# Fitting a nanobody to acetyl-CoA carboxylase

A surface that mixes greasy and polar groups poses a chemical problem: a binder must cover the hydrocarbon while finding partners for the polar atoms it takes out of water. The site studied here, on acetyl-CoA carboxylase from Lacticaseibacillus (possibly one domain of the enzyme), presented such a mixture across helices, strands and loops. All structures and outcomes below were predicted by computation, and none came from an assay.

Target sequence: MDKIELSKYSQVIYARAQELFTKHRNTRYWLTVVNERYDQQFNFFFNIVPRGQRHKSIPLHTLERYSLPLLERTVAELRSVLPVTYEFVGFTGMTWPESGRVIQYRREFDE

Starting nanobody: QVQLVESGGGLVQPGRSLRLSCAASGYTLSFLGVAWYRQAPGKQRELVASILSTGSTDYADSVKGRFTISRDNGKNTVYLQMNSLKPEDTAVYYCNVILSDYWGQGTQVTVSS

Predicted starting complex, target first:
Amino acid sequence: MDKIELSKYSQVIYARAQELFTKHRNTRYWLTVVNERYDQQFNFFFNIVPRGQRHKSIPLHTLERYSLPLLERTVAELRSVLPVTYEFVGFTGMTWPESGRVIQYRREFDE
Amino acid sequence: QVQLVESGGGLVQPGRSLRLSCAASGYTLSFLGVAWYRQAPGKQRELVASILSTGSTDYADSVKGRFTISRDNGKNTVYLQMNSLKPEDTAVYYCNVILSDYWGQGTQVTVSS
């Protein structure tokens, strides 16, 4: 059997995101990863905007293993089953250790 | 790559039952949520039922009490048991990994006298 399994971190994140799945049509979803440098952890937030409703941002999971290689692998796995836009906050000037690419972020304060 | 194949559709008389299957390859479904949608001619695709990786289920109001979604992780398959079928249930039924772009090709269900 040539089946791909998600790591435990990806499984938890996906499981919590699917609980927020709604039967409302035209709902936008995207995921935000926040680098909490003080607490040395990565926080995952799921963003939901149902048609005609305001934006909700729901915490999914905290990755307490503060490892950028682990984060890179977790995100790569998640993209395969959760193909939404990913935003990375608090990663200014950082690069992914395996791919070497600059970690993109959305607009931050005074940047 | 996740591939989904629906089966079990057909032509049946009102009041009868059908069981649809959504078999997956490329991923272990036990860690994924699956939803059944249907689309009748000229209508928008609508959510029929969903089952989360935890086993939690939800249903459209129009099918509650008649349809049951279930999962067999040993067979990497999700089922939709459709009882007391009505002409209004006539549609192409699709399975989908929740929050993903993975869809099956669909299976036709026709309920007619």

Residues are numbered sequentially along each chain, without an antibody numbering scheme. Each round introduced mutations into the best nanobody so far, called the reference, and compared the variant with it.

## Round 1: binder positions 26 and 99

The mutations p.Gly26Lys and p.Leu99Arg were made together. In CDR1, Gly26 had formed a backbone hydrogen bond with target Ile4; in CDR3, Leu99 had nestled among target Ala17, Phe21, Tyr29, Phe46 and Leu82.

Predicted binding was greatly reduced, and the starting design remained the reference. No reliable binding arrangement emerged. Burying arginine's charge in a hydrophobic pocket was a plausible cause, although the lysine may have contributed.

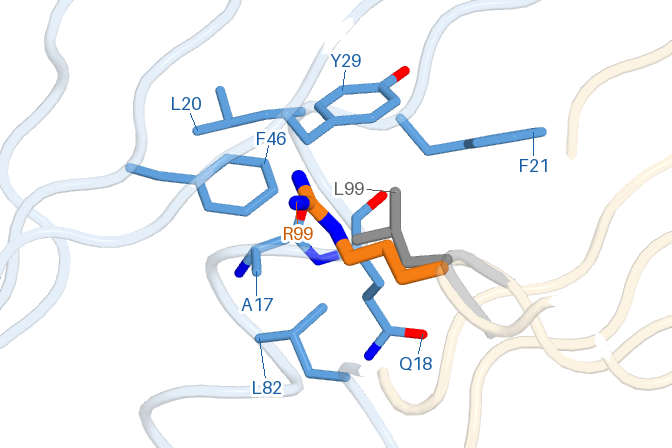
p.Leu99Arg laid onto the earlier design's pose near target Phe21, Tyr29, Phe46 and Leu82, with the old side chain gray, the new one orange and target residues blue. Here and below, any dashes link polar atoms that lie close in one sampled model; the text goes by what most predictions agree on, which may be fewer bonds.

## Round 2: binder positions 52 and 99

This round combined p.Leu52Arg with p.Leu99Phe. Leu52, in CDR2, had rested against target Gln18 and Glu19, while Leu99 occupied the hydrophobic pocket.

The variant was predicted to bind more tightly and became the reference. Arg52 hydrogen-bonded to the backbone of target Gln18 and Phe21. Phe99 kept leucine's partners and also reached target Gln18 and Val84. Elsewhere, binder Thr54 gained a hydrogen bond to target Glu19, while binder Ile98 and Tyr102 lost hydrogen bonds. Better polar pairing, fuller packing or both could have explained the gain.

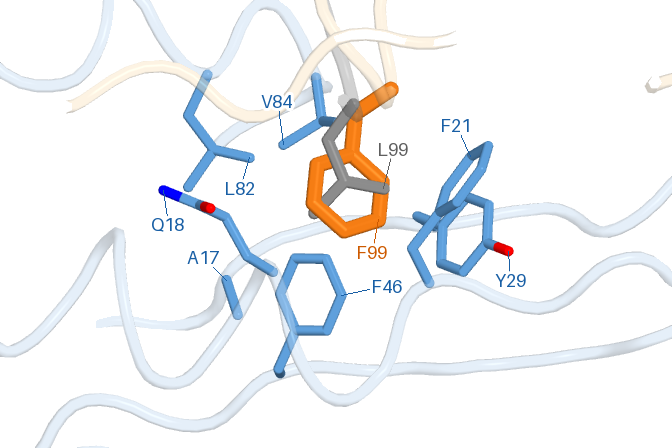
p.Leu99Phe among target Ala17, Gln18, Phe21, Tyr29, Phe46, Leu82 and Val84.

## Round 3: binder positions 32 and 99

Here p.Leu32Trp accompanied the reversion p.Phe99Leu. Leu32, in CDR1, had lain against target Tyr14 and Val81, and Phe99 had filled the pocket.

The pair was predicted to be very harmful and was discarded. Trp32 only grazed target Tyr14 and Gln18, Leu99 fell short of target Gln18 and Val84, and the nanobody shifted. Tryptophan was perhaps too bulky, but its effect could not be separated from the reversion's.

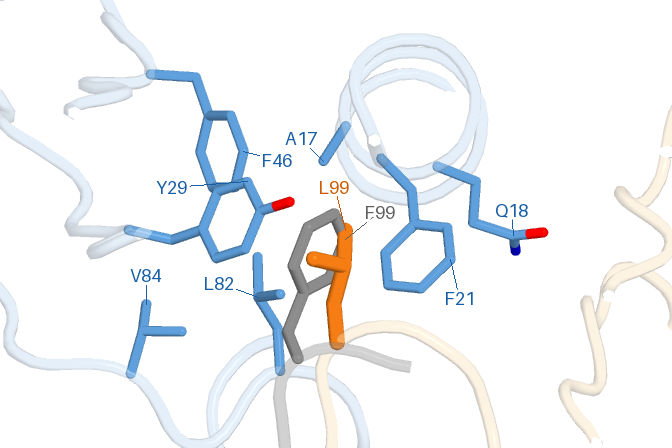
p.Phe99Leu with target Gln18, Phe21, Phe46 and Val84.

## Round 4: binder position 27

The single mutation p.Tyr27Arg replaced a CDR1 residue that had touched target Ile4, Ser80 and Val81 and hydrogen-bonded to Ser80.

Predicted binding was essentially unchanged, so the reference kept its tyrosine. Arg27 gave up target Ile4 and Val81 but bonded to both the side chain and backbone of Ser80. Added polar contact apparently offset the lost packing.

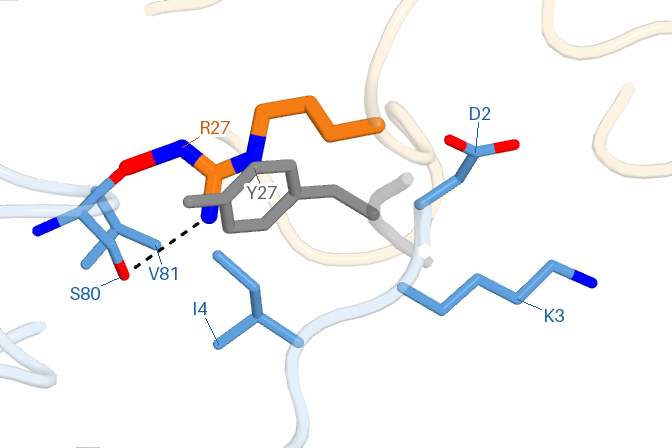
p.Tyr27Arg beside target Ile4, Ser80 and Val81.

## Round 5: binder positions 27 and 32

Next came p.Tyr27Met with p.Leu32Lys. Tyr27 had spanned target Ile4, Ser80 and Val81, while Leu32 had covered target Tyr14 and Val81.

This variant was predicted to bind far more weakly and was set aside. Met27 made no stable contact, and Lys32 retained only target Val81. Methionine could not supply the hydrogen bond that tyrosine and arginine had offered, and lysine brought charge to a greasy patch; either might have mattered.

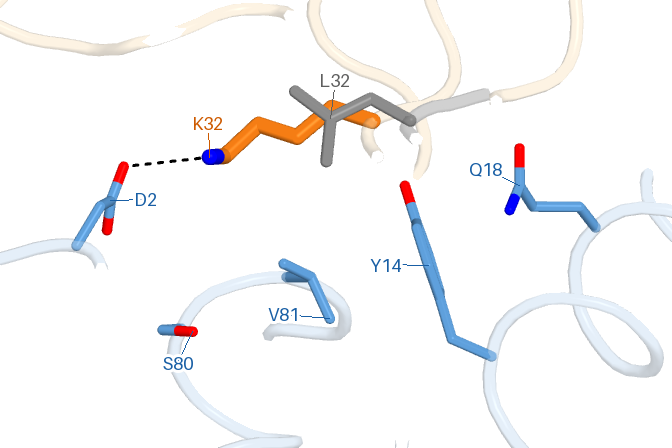
p.Leu32Lys near target Tyr14, Gln18 and Val81.

## Round 6: binder positions 54 and 98

The mutations p.Thr54His and p.Ile98Glu altered CDR2 and CDR3, respectively. Thr54 had hydrogen-bonded to target Glu19, and Ile98 had leaned on target Gln18 and Phe21.

Together they were predicted to impair binding severely, and neither was kept. The complex could not be modelled with confidence. A carboxylate probably made a poor neighbor for the target's phenylalanine ring, though histidine may also have disturbed the bond to Glu19.

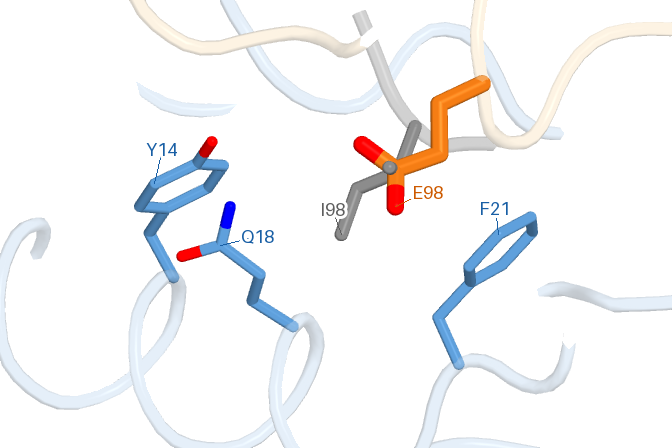
p.Ile98Glu with target Tyr14, Gln18 and Phe21.

## Round 7: binder positions 33 and 53

Two small residues were enlarged by p.Gly33Lys and p.Ser53Gln. The backbone of Gly33, in CDR1, had bonded to target Tyr14. Ser53, in CDR2, had bonded to target Gln18 through backbone and side chain.

Predicted binding was sharply reduced, leaving the reference in place. No dependable pose was found. Close backbone contact with the target helix may have left little room for lysine, but glutamine's share of the loss was unknown.

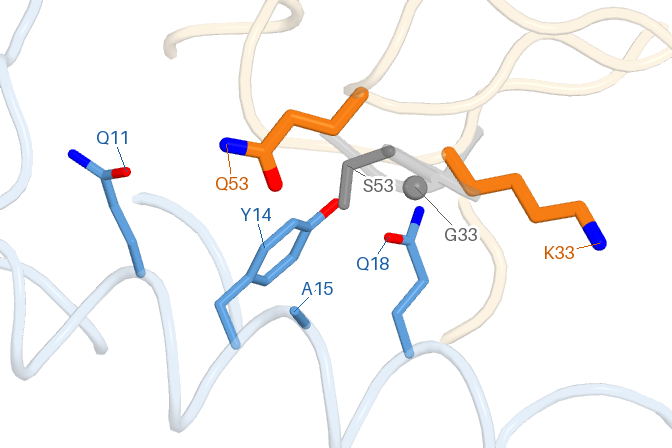
p.Ser53Gln and p.Gly33Lys near target Gln11, Tyr14, Ala15 and Gln18.

## Round 8: binder positions 32 and 99

This round paired p.Leu32Ile with p.Phe99Leu. Leu32 had contacted target Tyr14 and Val81, and Phe99 the pocket lining, including target Ala17, Gln18 and Val84.

The combination was predicted to be strongly harmful and was dropped. Ile32 held target Tyr14 but lost Val81, while Leu99 missed target Ala17, Gln18 and Val84. Both mutations preserved hydrophobicity, which suggested that shape mattered at one or both positions.

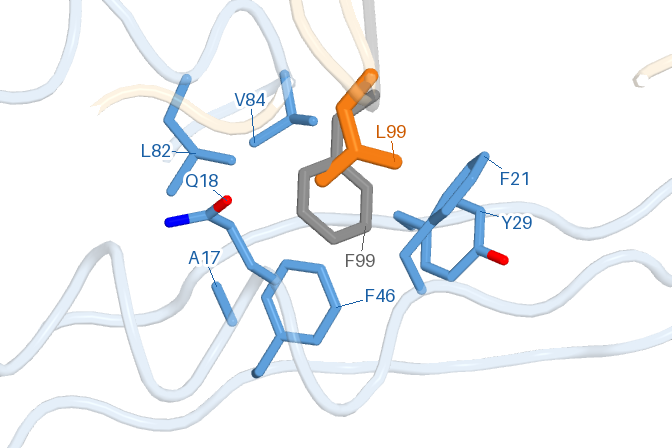
p.Phe99Leu amid target Ala17, Phe21, Tyr29, Phe46, Leu82 and Val84.

## Round 9: binder position 53

On its own, p.Ser53Ala removed the hydroxyl from a residue that had hydrogen-bonded to target Gln18.

The nanobody was predicted to bind much more weakly, and serine stayed. Ala53 touched target Tyr14 instead, the pose moved, and the backbones of binder Phe31 and Gly33 lost their bonds to target Gln18 and Tyr14, respectively. The hydroxyl seemed to help position the loops, and alanine offered little in exchange.

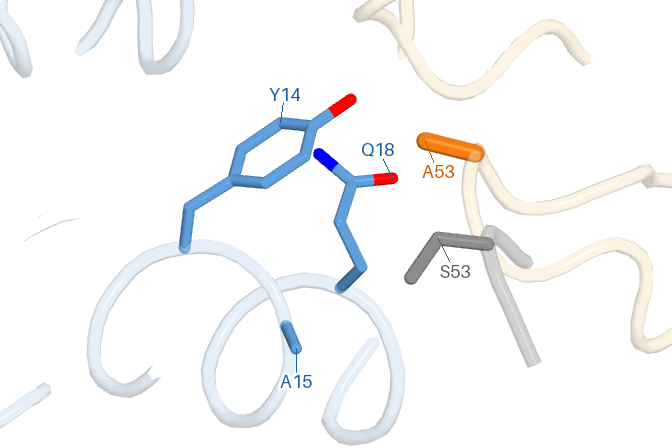
p.Ser53Ala beside target Tyr14, Ala15 and Gln18.

## Round 10: binder positions 98 and 99

Adjacent CDR3 residues were changed by p.Ile98Val and p.Phe99Met. Both had pressed against target Gln18 and Phe21, with Phe99 extending into the pocket.

A large reduction in binding was predicted, and the variant was abandoned. It yielded no trustworthy pose. A shorter branch and a flexible chain in place of a ring may have loosened the fit, though neither was tested alone.

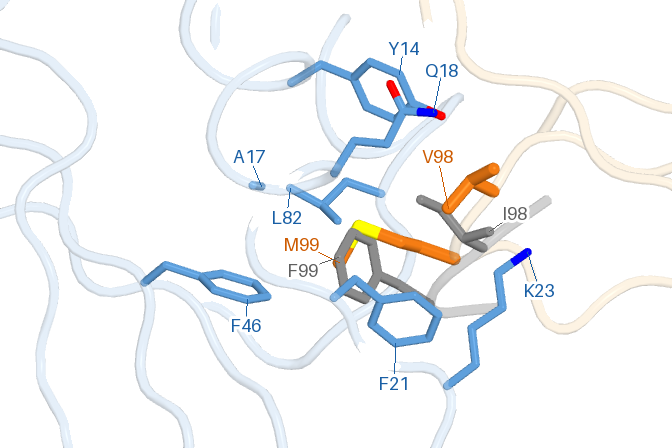
p.Phe99Met and p.Ile98Val with target Gln18, Phe21, Phe46 and Leu82.

## Round 11: binder position 99

The mutation p.Phe99Tyr added a hydroxyl to the ring that had been surrounded by target Phe21, Tyr29, Phe46, Leu82 and their neighbors.

It was predicted to impair binding drastically, so phenylalanine was retained. The modelling settled on no convincing complex. The pocket probably lacked either the room or a hydrogen-bonding partner for the hydroxyl.

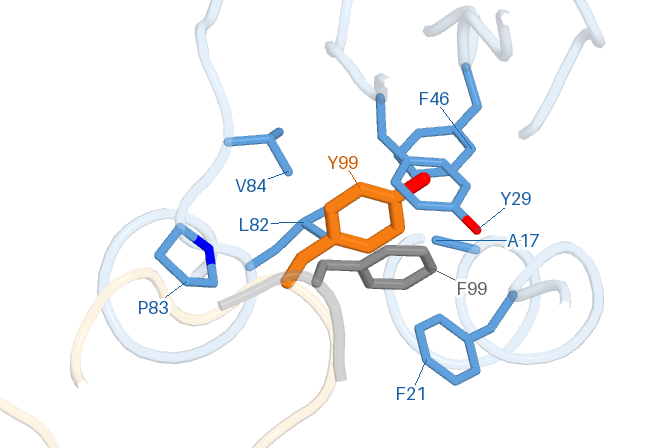
p.Phe99Tyr laid onto the earlier design's pose among target Phe21, Tyr29, Phe46 and Leu82.

## Round 12: binder positions 26 and 56

Here p.Gly26Pro was joined by p.Ser56Arg. Gly26 had bonded to the backbone of target Ile4, while Ser56, in CDR2, had only brushed target Glu19.

Predicted binding was improved, and this variant became the reference. Pro26 lay against target Ile4, and Arg56 formed a salt bridge with target Glu19. Binder Thr28 gained a backbone bond to target Ile4, and binder Lys64 no longer sat near the like charge of target Lys23. A stiffer loop, the charge pair or both may have been responsible.

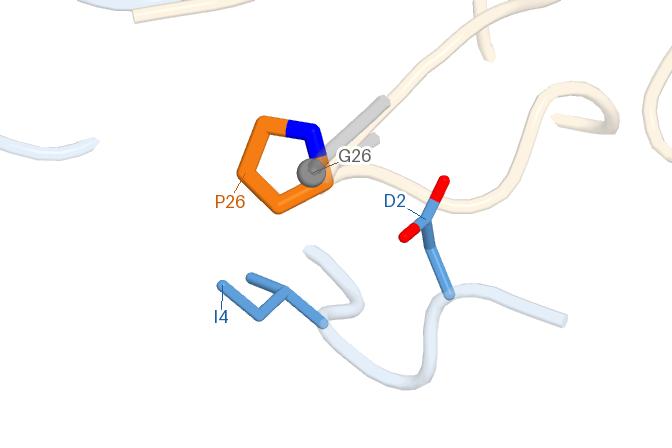
p.Gly26Pro beside target Asp2 and Ile4.

## Round 13: binder position 32

The mutation p.Leu32Tyr replaced a side chain that, in the new reference, had rested on target Val81.

Tyrosine was predicted to be very harmful and was not adopted. It still touched target Val81, but binder Pro26 and Tyr27 lost their packing on target Ile4, and Tyr27 also left target Leu6. The larger ring probably displaced the rest of CDR1.

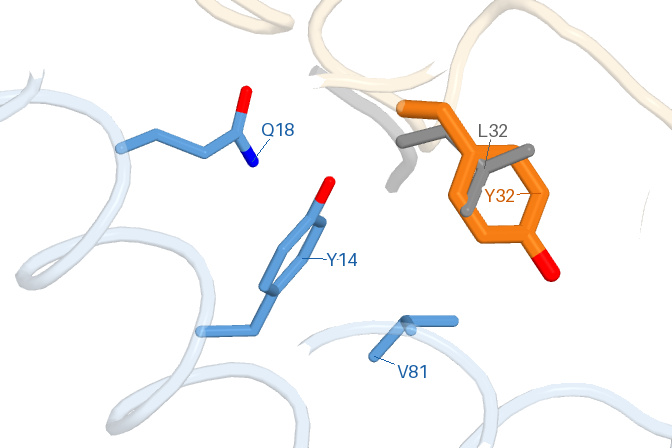
p.Leu32Tyr near target Tyr14, Gln18 and Val81.

## Round 14: binder positions 27 and 33

CDR1 received both p.Tyr27His and p.Gly33Pro. Tyr27 had contacted target Ile4, Leu6 and Ser80, and the Gly33 backbone had bonded to target Tyr14.

Predicted binding was heavily reduced, and the reference stood. No credible placement was obtained. Proline lacks an amide hydrogen and restricts the backbone, so it may have broken the bond to Tyr14; the shorter histidine might also have missed Ser80.

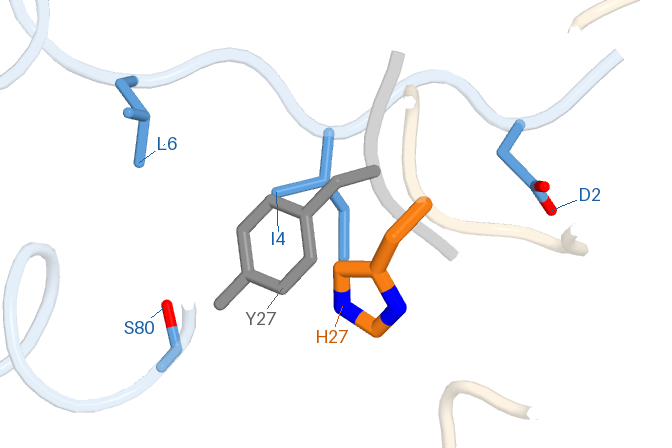
p.Tyr27His laid onto the earlier design's pose near target Ile4, Leu6 and Ser80.

## Round 15: binder position 52

The reversion p.Arg52Leu removed a side chain that had lain along target Gln18 and Phe21 and hydrogen-bonded to their backbone.

The variant was predicted to bind more weakly, so arginine was kept. Leu52 touched target Gln18 and Glu19 without hydrogen bonding, and binder Lys64 again approached target Lys23. This isolated change supported a contribution from arginine itself, probably through donating hydrogen bonds to carbonyls at the helix end.

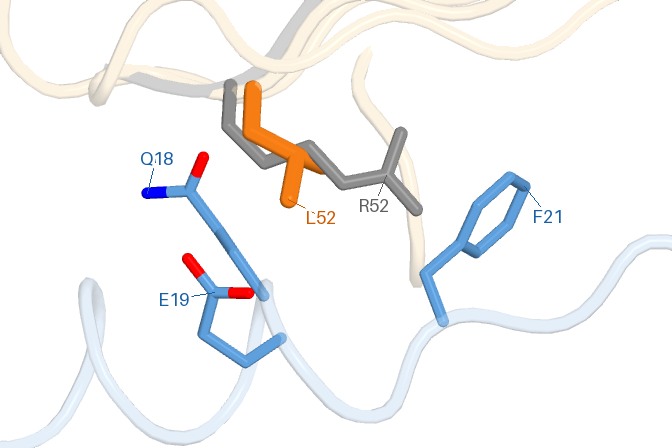
p.Arg52Leu with target Gln18, Glu19 and Phe21.

## Round 16: binder positions 53 and 99

This round combined p.Ser53Leu and p.Phe99Gly. Ser53 had bonded to target Gln18, and Phe99 had occupied the hydrophobic pocket.

The pair was predicted to impair binding and was not carried forward, although the loss was smaller than in several earlier rounds at these positions. Gly99 merely skimmed the pocket. Leu53 packed against target Tyr14, Ala15 and Gln18, and binder Arg52 and Thr54 gained packing on target Glu19. These contacts may have partly compensated, but did not fully explain why removing the whole ring cost less than adding a hydroxyl.

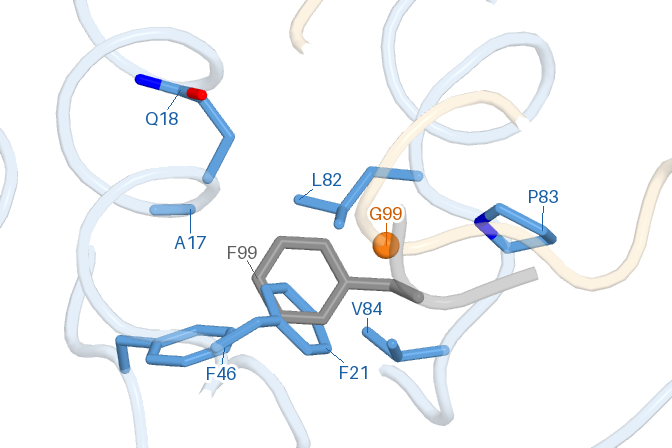
p.Phe99Gly with target Ala17, Phe21, Phe46, Leu82 and Val84.

## Round 17: binder position 28

The mutation p.Thr28Ala trimmed a CDR1 residue whose backbone and side chain had both bonded to the backbone of target Ile4.

It was predicted to be helpful, and the variant became the reference. Ala28 kept only the backbone bond, and binder Lys64 moved near target Lys23 again. The contacts did not explain the improvement, though they suggested that threonine's hydroxyl was dispensable.

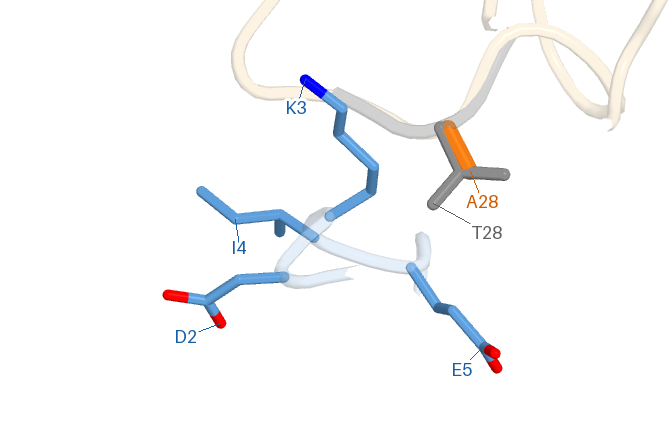
p.Thr28Ala beside target Lys3, Ile4 and Glu5.

## The resulting design and the target's preferences

The best design carried p.Gly26Pro, p.Thr28Ala, p.Leu52Arg, p.Ser56Arg and p.Leu99Phe. It was predicted to bind far more tightly than the starting nanobody, with a confidently modelled interface.

Final nanobody: QVQLVESGGGLVQPGRSLRLSCAASPYALSFLGVAWYRQAPGKQRELVASIRSTGRTDYADSVKGRFTISRDNGKNTVYLQMNSLKPEDTAVYYCNVIFSDYWGQGTQVTVSS

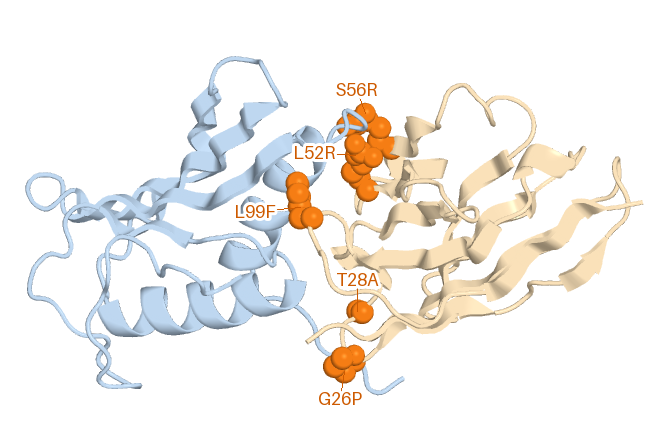
The whole final complex, with the target pale blue, the binder pale orange and side chains that differ from the start shown as orange spheres.

In CDR3, the predictions favored phenylalanine at binder position 99, in the pocket around target Phe21, Tyr29, Phe46 and Leu82, with the hydrophobic Ile98 alongside. In CDR2, they favored hydrogen-bond donors facing target Gln18 and Glu19: Arg52 for the backbone, Ser53 for the glutamine, and Thr54 and Arg56 for the glutamate. In CDR1, they favored Pro26 and Ala28 along target Ile4, tyrosine or arginine at position 27 to bond with target Ser80, leucine at 32 and glycine at 33. Pro26 and Arg56 were tested only together.

Single mutations argued against tyrosine at binder positions 32 and 99, alanine at 53 and leucine at 52. Paired mutations argued, less conclusively, for avoiding charge at 32, 98 and 99 and any enlargement of Gly33.